# Side-chain requirements of a minibinder against a nucleotidyl transferase domain protein

The target was a nucleotidyl transferase domain-containing protein from a marine sediment metagenome. Its site comprised helical surfaces, an exposed strand and neighbouring loops. All structures and binding effects described here were model predictions, and experiments might give different answers.

Target sequence: MAGEYEITDAIQKLLKMGKQVKSHILQGWWLDTGRKEGLLKANQVVLDDFLKTDVKGNVDSKSHIVGRVEIRQGTEVINSTIRGPVSIAEDCRIKNSVIGPFASIGTGTVIEDSSVENSVILEKCRLCRIEHLADSVIGRSAEVLKQKHNSNVVSLFIGDDARIEL

Starting minibinder, 85 residues: GRVYEVERRGTRFVIYDESPENNYFADEIDEVLDVMAEAFPHVSEMFVFVRRYEEDGRPKATVFILFQDSSGQAHLLEVTLTPNQ

In silico complex, binder last:
């Protein structure tokens, strides 16, 4: 069985069901192992190739937005730099932070005094005083906090399927 | 957003759905996953991103499916869902 026939069969079936379908070959892209690594790679691909700039949130005058950035309604961006590709969902609060590239931020998430890149942060999370969070999938309602007086200590409230490399 | 897993016909789908408020197209997404599992019986894992948005005031979703086929070639399938009517 050739993969060419499998993809053609899938496309034909979806088209007959009335779906609009596009197919792309990904050059140089490999899925090694681990659900987290695959999810982060998929996030990069989707944001890099399909995100379009659309800023519906409130961005203050001290903030800078560079590249392709989607910010949905209700989100506040305060004294922060957003480096696309970045998607920020509804009702987030981003303050004194650097976000991106390749960040997807879920609804209601609060990020303060932090730097985040190449990560999927789900809804209602709280990140505070994190010097550099990267390559992470942060589960719903998780908190990632650093105490001011213990700058080398990170306190984590994270869910299933987390992967953290220090 | 929400990350979860669904198994169909021996294929595990790791799904990121970016809108927790919008359950439009749940049945349609399920149909797409079933088609993919049937078409690629030798692929054990696929990654799915569901992007949800409005276009001209109408709900829309795009289902991105990323996987490596049995020959080792990586694919991105983009399926756009719109309301019936």
């Amino acid at each position: 069985m050739a993969g060419e026939y499998e993809i053609t069969d899938a496309i034909q079936k979806l088209l007959k069901m009335g779906k609009q379908v596009k197919s792309h070959i990904l050059q140089g892209w490999w899925l090694d192992t681990g659900r987290k690594e695959g999810l982060l790679k998929a996030n990069q691909v989707v944001l890099d190739d399909f995100l379009k700039t659309d800023v519906k949130g409130n961005v203050d005058s001290k903030s800078h937005i560079v590249g392709r950035v989607e910010i949905r309604q209700g989100t506040e961006v305060i004294n922060s730099t957003i480096r696309g590709p970045v998607s920020i969902a509804e009702d987030c609060r981003i303050k004194n932070s650097v976000i991106g590239p390749f960040a997807s931020i879920g609804t209601g998430t609060v990020i303060e005094d932090s730097s985040v890149e190449n990560s999927v942060i789900l809804e209602k999370c709280r990140l505070c005083r994190i010097e550099h969070l990267a390559d992470s999938v942060i589960g719903r309602s998780a908190e990632v906090l650093k105490q001011k007086h213990n700058s080398n200590v990170v306190s984590l409230f994270i869910g299933d399927d987390a992967r953290i490399e220090l | 957003g929400r990350v979860y897993e669904v198994e169909r016909r021996g294929t595990r789908f790791v799904i990121y759905d970016e809108s927790p408020e919008n359950n439009y197209f749940a049945d349609e997404i399920d149909e797409v996953l079933d088609v993919m599992a049937e078409a690629f019986p030798h692929v054990s894992e696929m990654f799915v991103f569901v992007r949800r948005y409005e276009e001209d005031g109408r709900p829309k979703a795009t289902v991105f499916i990323l996987f490596q086929d049995s020959s080792g070639q990586a694919h991105l399938l983009e399926v756009t869902l719109t309301p019936n009517q």

Each variant was built from and compared with the best design so far, called the parent. Residues belong to the binder unless marked as the target's.

## 1. Variant E31D, F49L, F64W, L76P

Together, E31D, F49L, F64W and L76P had a strongly negative predicted effect, and the complex could not be modelled reliably. In the parent, L76 in strand 5 shared backbone hydrogen bonds with target H24. Proline lacks an amide hydrogen and may have disrupted this pairing, although the other substitutions also altered interface residues.

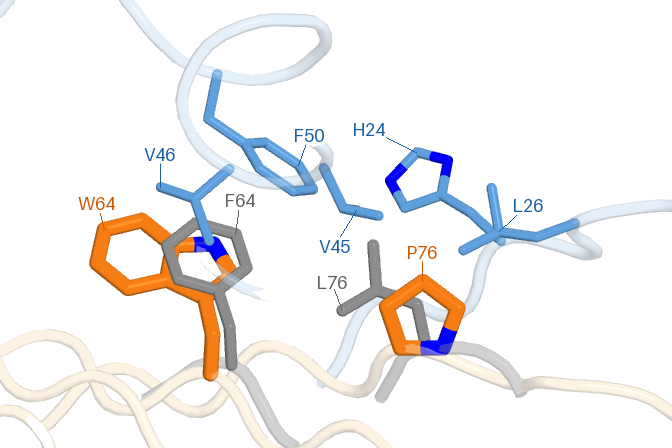
L76P and F64W near target H24, L26, V46 and F50, with old side chains gray, new ones orange and target residues blue. In every panel, a dashed line is a polar contact in that particular model; the text goes by what most predictions agree on, which may be fewer bonds.

## 2. Variant V35I, E38A, L81F

The predicted effect of V35I, E38A and L81F was negative. In helix 1, I35 kept target K13, L14 and M17 but lost A10, while A38 gave up the salt bridge to target K13. F81 still lay against target K19, whose salt bridge with E31 disappeared. Weaker charge pairing may have contributed.

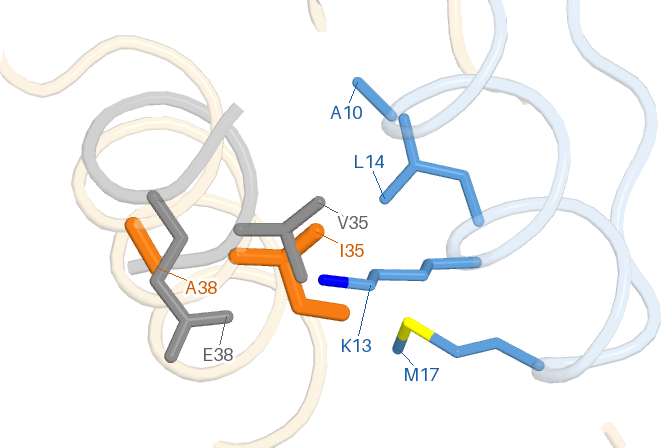
V35I and E38A beside target A10, K13, L14 and M17.

## 3. Variant L66M

L66M alone had a positive predicted effect and gave the new parent. From strand 4, leucine had contacted target L26, W29, A42 and V45. Methionine exchanged target W29 for W30 and also reached V46, suggesting that a flexible, unbranched chain fitted this hydrophobic surface better.

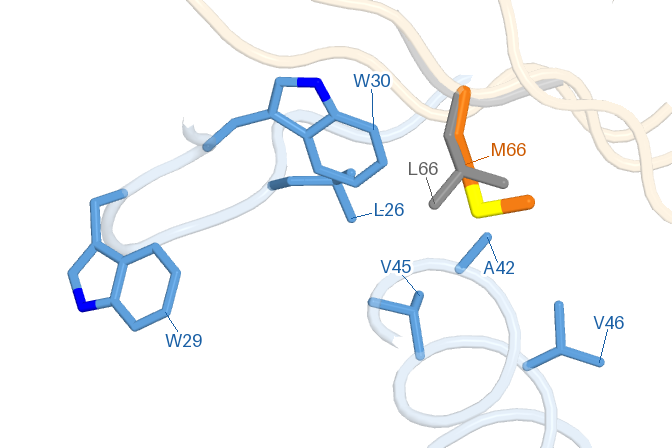
L66M among target L26, W29, W30, A42, V45 and V46.

## 4. Variant F40L, D69P, A74M

For F40L, D69P and A74M, the predicted effect was strongly negative. L40 retained target E6 and I7, P69 only grazed the target, and M74 kept its backbone bond to target L26 while adding W29. Helix 1, however, lost its salt bridges to target K13 and K19. Proline may have strained strand 4, but the contacts did not identify a cause.

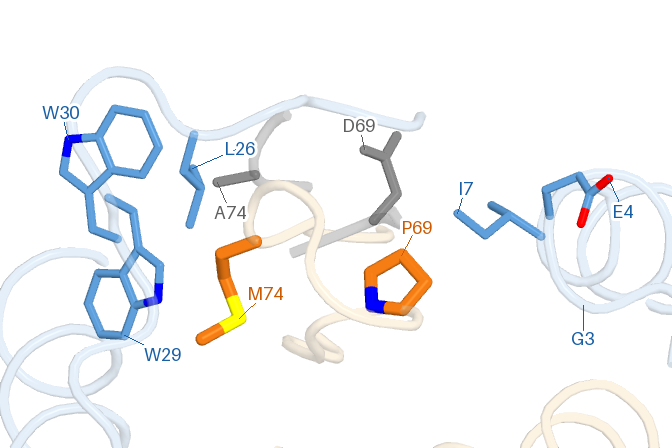
A74M and D69P near target G3, I7, L26 and W29.

## 5. Variant R2Y, M36L, E38R, R52M

Combining R2Y, M36L, E38R and R52M produced a negative predicted effect. Y2 removed a like-charge pairing with target R140, L36 remained peripheral, and M52 preserved the backbone bond to target R72. R38 forfeited the salt bridge to target K13, as alanine had, which may have outweighed any relief at position 2.

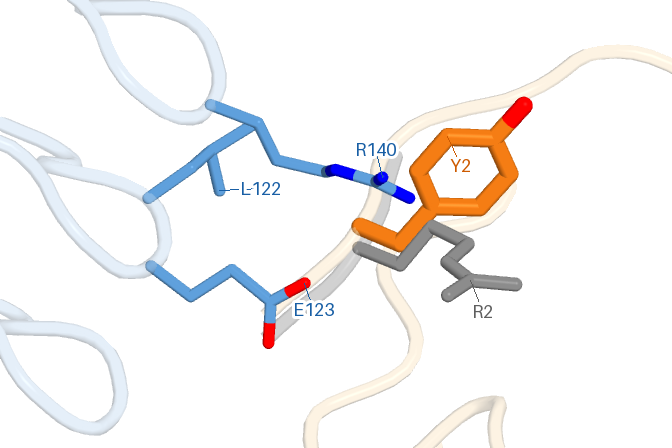
R2Y beside target L122, E123 and R140.

## 6. Variant F40L, E45Q, F49R, E78A

With F40L, E45Q, F49R and E78A, the predicted effect was positive, and all were carried forward. In strand 3, F49 had rested against target L39, A42, N43 and V46. Arginine retained V46 and hydrogen-bonded to target N43 and S104, plausibly suiting the boundary between nonpolar and polar surface. A78 lost its side-chain contacts but kept its backbone bond to target K22, while L40 and Q45 changed little. No single substitution could be credited.

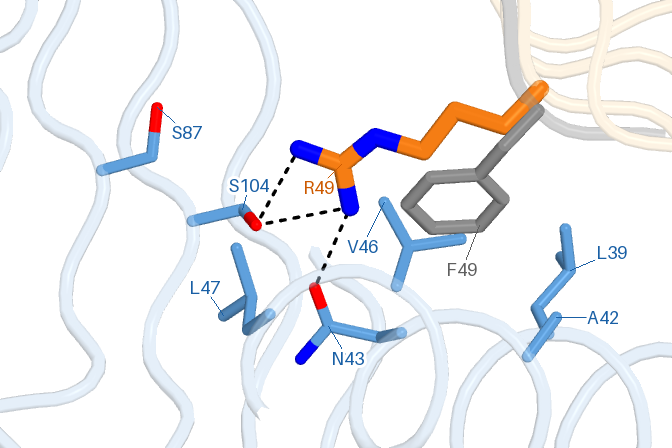
F49R among target L39, A42, N43, V46 and S104.

## 7. Variant V3A, V14S, L76H

A strongly negative predicted effect followed V3A, V14S and L76H. Shortening V3 and making position 14 polar largely removed their contact with target L39, and A3 only brushed target L122. H76 maintained the strand pairing but placed a polar ring against target L26, V45 and F50. Poorer hydrophobic burial was a plausible explanation.

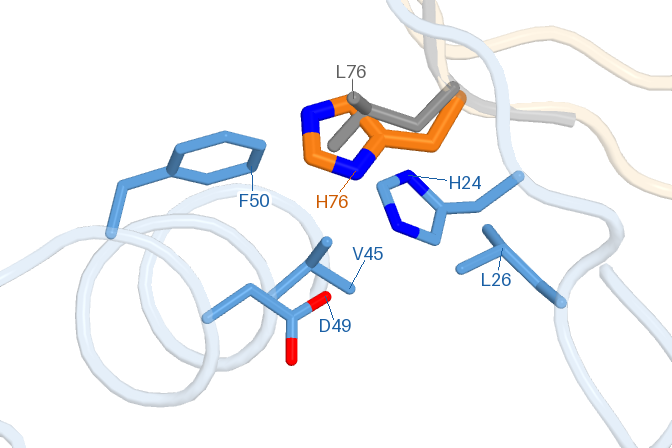
L76H near target H24, L26, V45 and F50.

## 8. Variant L40V, R52Y, H75R

L40V, R52Y and H75R became part of the parent, their joint predicted effect being positive. V40 kept target E6 but released I7, which R75 contacted as histidine had. Y52 made a backbone bond to target R72, which R52 had by then only skimmed, and removed a positive charge near it. E31 regained its salt bridge to target K19, while E18 lost its own to target R72. The individual contributions remained unresolved.

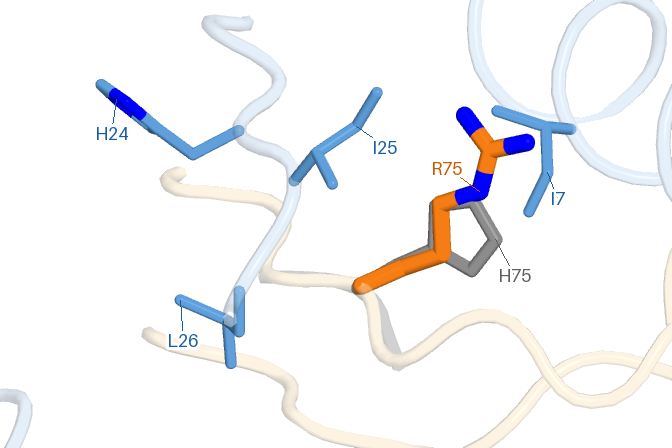
H75R beside target I7, H24, I25 and L26.

## 9. Variant V35A, F47H, Q73E, L77V

The set V35A, F47H, Q73E and L77V was negative in its predicted effect. A35 no longer reached target L14, H47 lost target L39, and V77 withdrew from target I11 and S23. E73, lacking glutamine's amide donor, lost the hydrogen bond to the backbone of target L26. The smaller side chains probably left the interface less well filled.

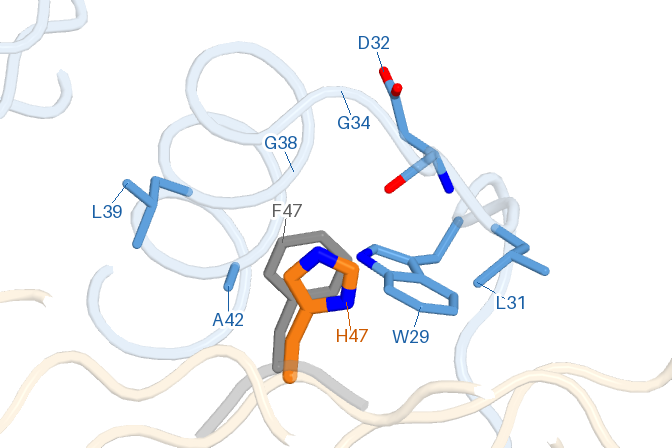
F47H near target L31, G38, L39 and A42.

## 10. Variant E31I, F47Q, R75F, A78W

E31I, F47Q, R75F and A78W gave a negative predicted effect. F75 added target Y5 and I25, and W78 spread across target K22 to H24 and F50. However, I31 could not form the salt bridge to target K19, Q47 exchanged target L39 for L31 and A42, and L77 lost target I11 and S23. The added aromatic contact apparently did not compensate.

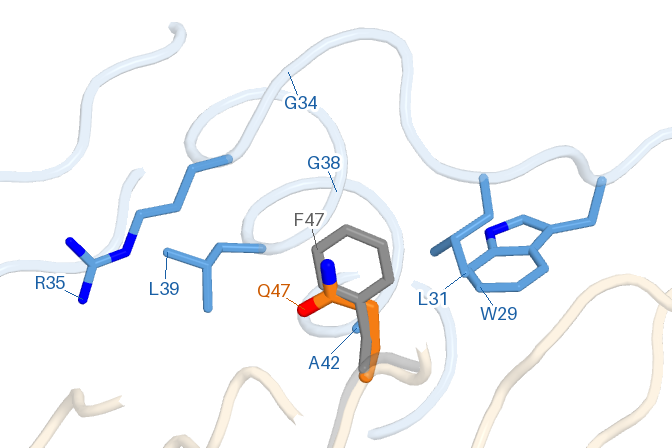
F47Q near target L31, G38, L39 and A42.

## 11. Variant E5I, P41L, R49A

After E5I, P41L and R49A, the predicted effect was strongly negative, with no dependable binding geometry. Isoleucine could not reproduce the salt bridge from E5 to target R35, nor alanine the hydrogen bonds from R49 to target N43 and S104. Either loss could have mattered, as could freeing the loop at P41.

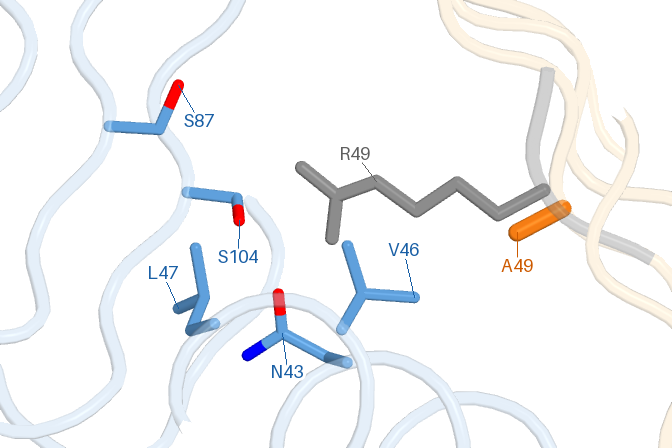
R49A near target N43, V46 and S104.

## 12. Variant E31D, V40Y, M66A, L76Y

The predicted effect of E31D, V40Y, M66A and L76Y was negative. Y40 hydrogen-bonded to the backbone of target I7, and Y76 retained leucine's contacts while adding target V45 and a hydrogen bond to D49. Against these gains, the shorter D31 lost target K19, and A66 vacated target A42 and V46. The latter loss fitted the earlier benefit of methionine there.

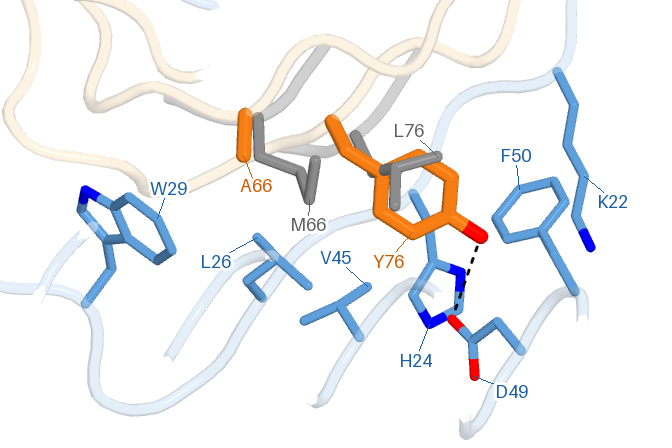
L76Y and M66A near target H24, L26, V45, D49 and F50.

## 13. Variant Q68N, D69R, L81Q

Q68N, D69R and L81Q had a large negative predicted effect and left the binder's placement uncertain. In the parent, these positions contacted target W30, G3 and K19, respectively. Shortening, charge reversal and added polarity were all possible causes, and could not be separated.

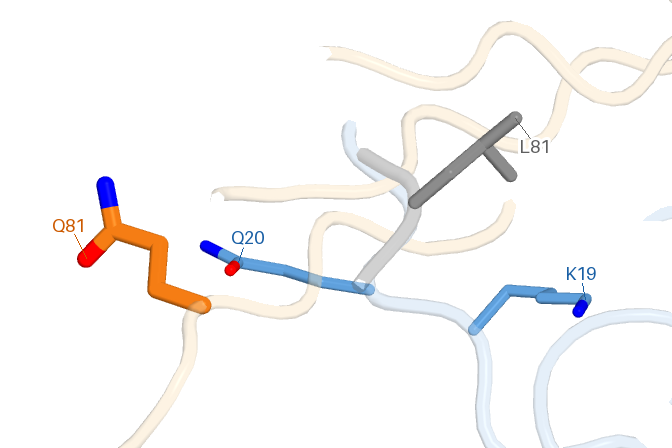
L81Q near target K19 and Q20, with the variant laid onto the parent's pose.

## 14. Variant F67K, Q73N, L76N

For F67K, Q73N and L76N, the prediction was a strongly negative effect, accompanied by a shifted pose. K67 still touched target I7, but the shorter N73 lost its hydrogen bond to target L26. N76 bonded to the backbone of target H24 yet abandoned L26 and F50, suggesting that strand pairing could not replace hydrophobic contact.

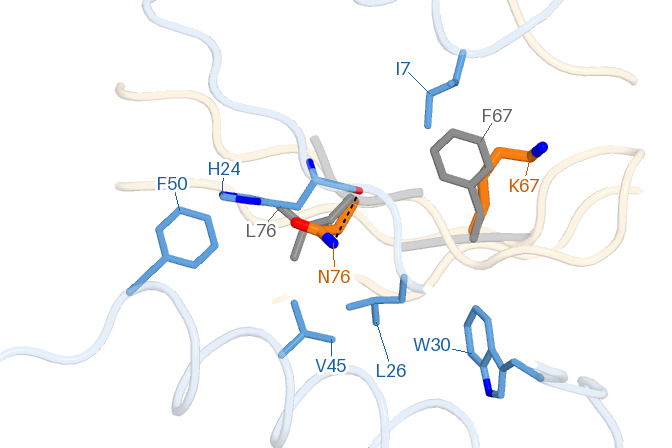
L76N and F67K near target I7, H24, L26 and F50.

## 15. Variant E5R

On its own, E5R had a strongly negative predicted effect. The salt bridge from strand 1 to target R35 became a like-charge encounter, and the nearby contacts of V14 with target L39 and Y16 with target V120 disappeared. Together with the variant containing E5I, this suggested that the complementary charge helped secure this edge of the interface.

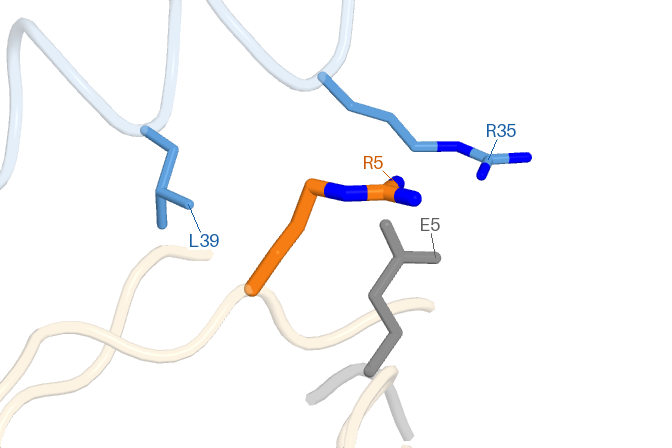
E5R beside target R35 and L39, with the parent laid onto the new pose.

## The final design and the target's preferences

Variant 8 was the best overall, with a confidently modelled interface and a strongly positive predicted effect relative to the start. It carried F40V, E45Q, F49R, R52Y, L66M, H75R and E78A.

Final sequence: GRVYEVERRGTRFVIYDESPENNYFADEIDEVLDVMAEAVPHVSQMFVRVRYYEEDGRPKATVFIMFQDSSGQARLLAVTLTPNQ

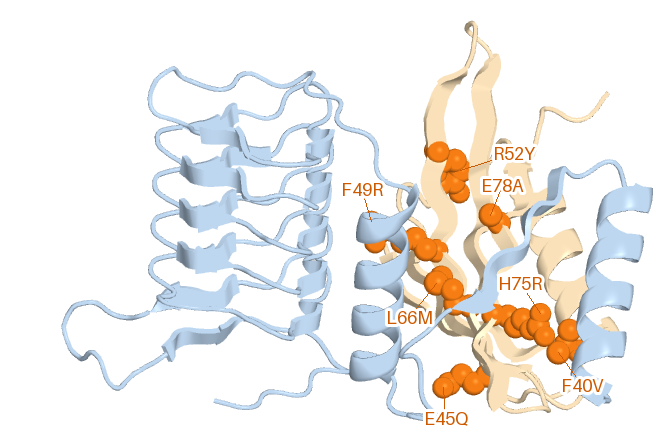
The final complex, with the target pale blue, the binder pale orange and side chains differing from the start as orange spheres.

The predictions favored a binder strand paired, through positions 74, 76, 78 and 80, with target L26, H24, K22 and Q20. Around it they favored hydrophobic side chains: M66 against target A42 and V46, L76 against target L26 and F50, L77 against target I11, V35 against target L14, and V3, V14 and F47 against target L39. The favored polar partners were E5 for target R35, E31 for target K19, R49 for target N43 and S104, and Q73 for the backbone of target L26.

Only the preferences for methionine over leucine at 66 and glutamate over arginine at 5 were tested singly; the rest were inferred from combinations. On that evidence, the predictions argued against a positive charge facing target R35, proline in the pairing strand, and smaller or more polar replacements at the hydrophobic positions.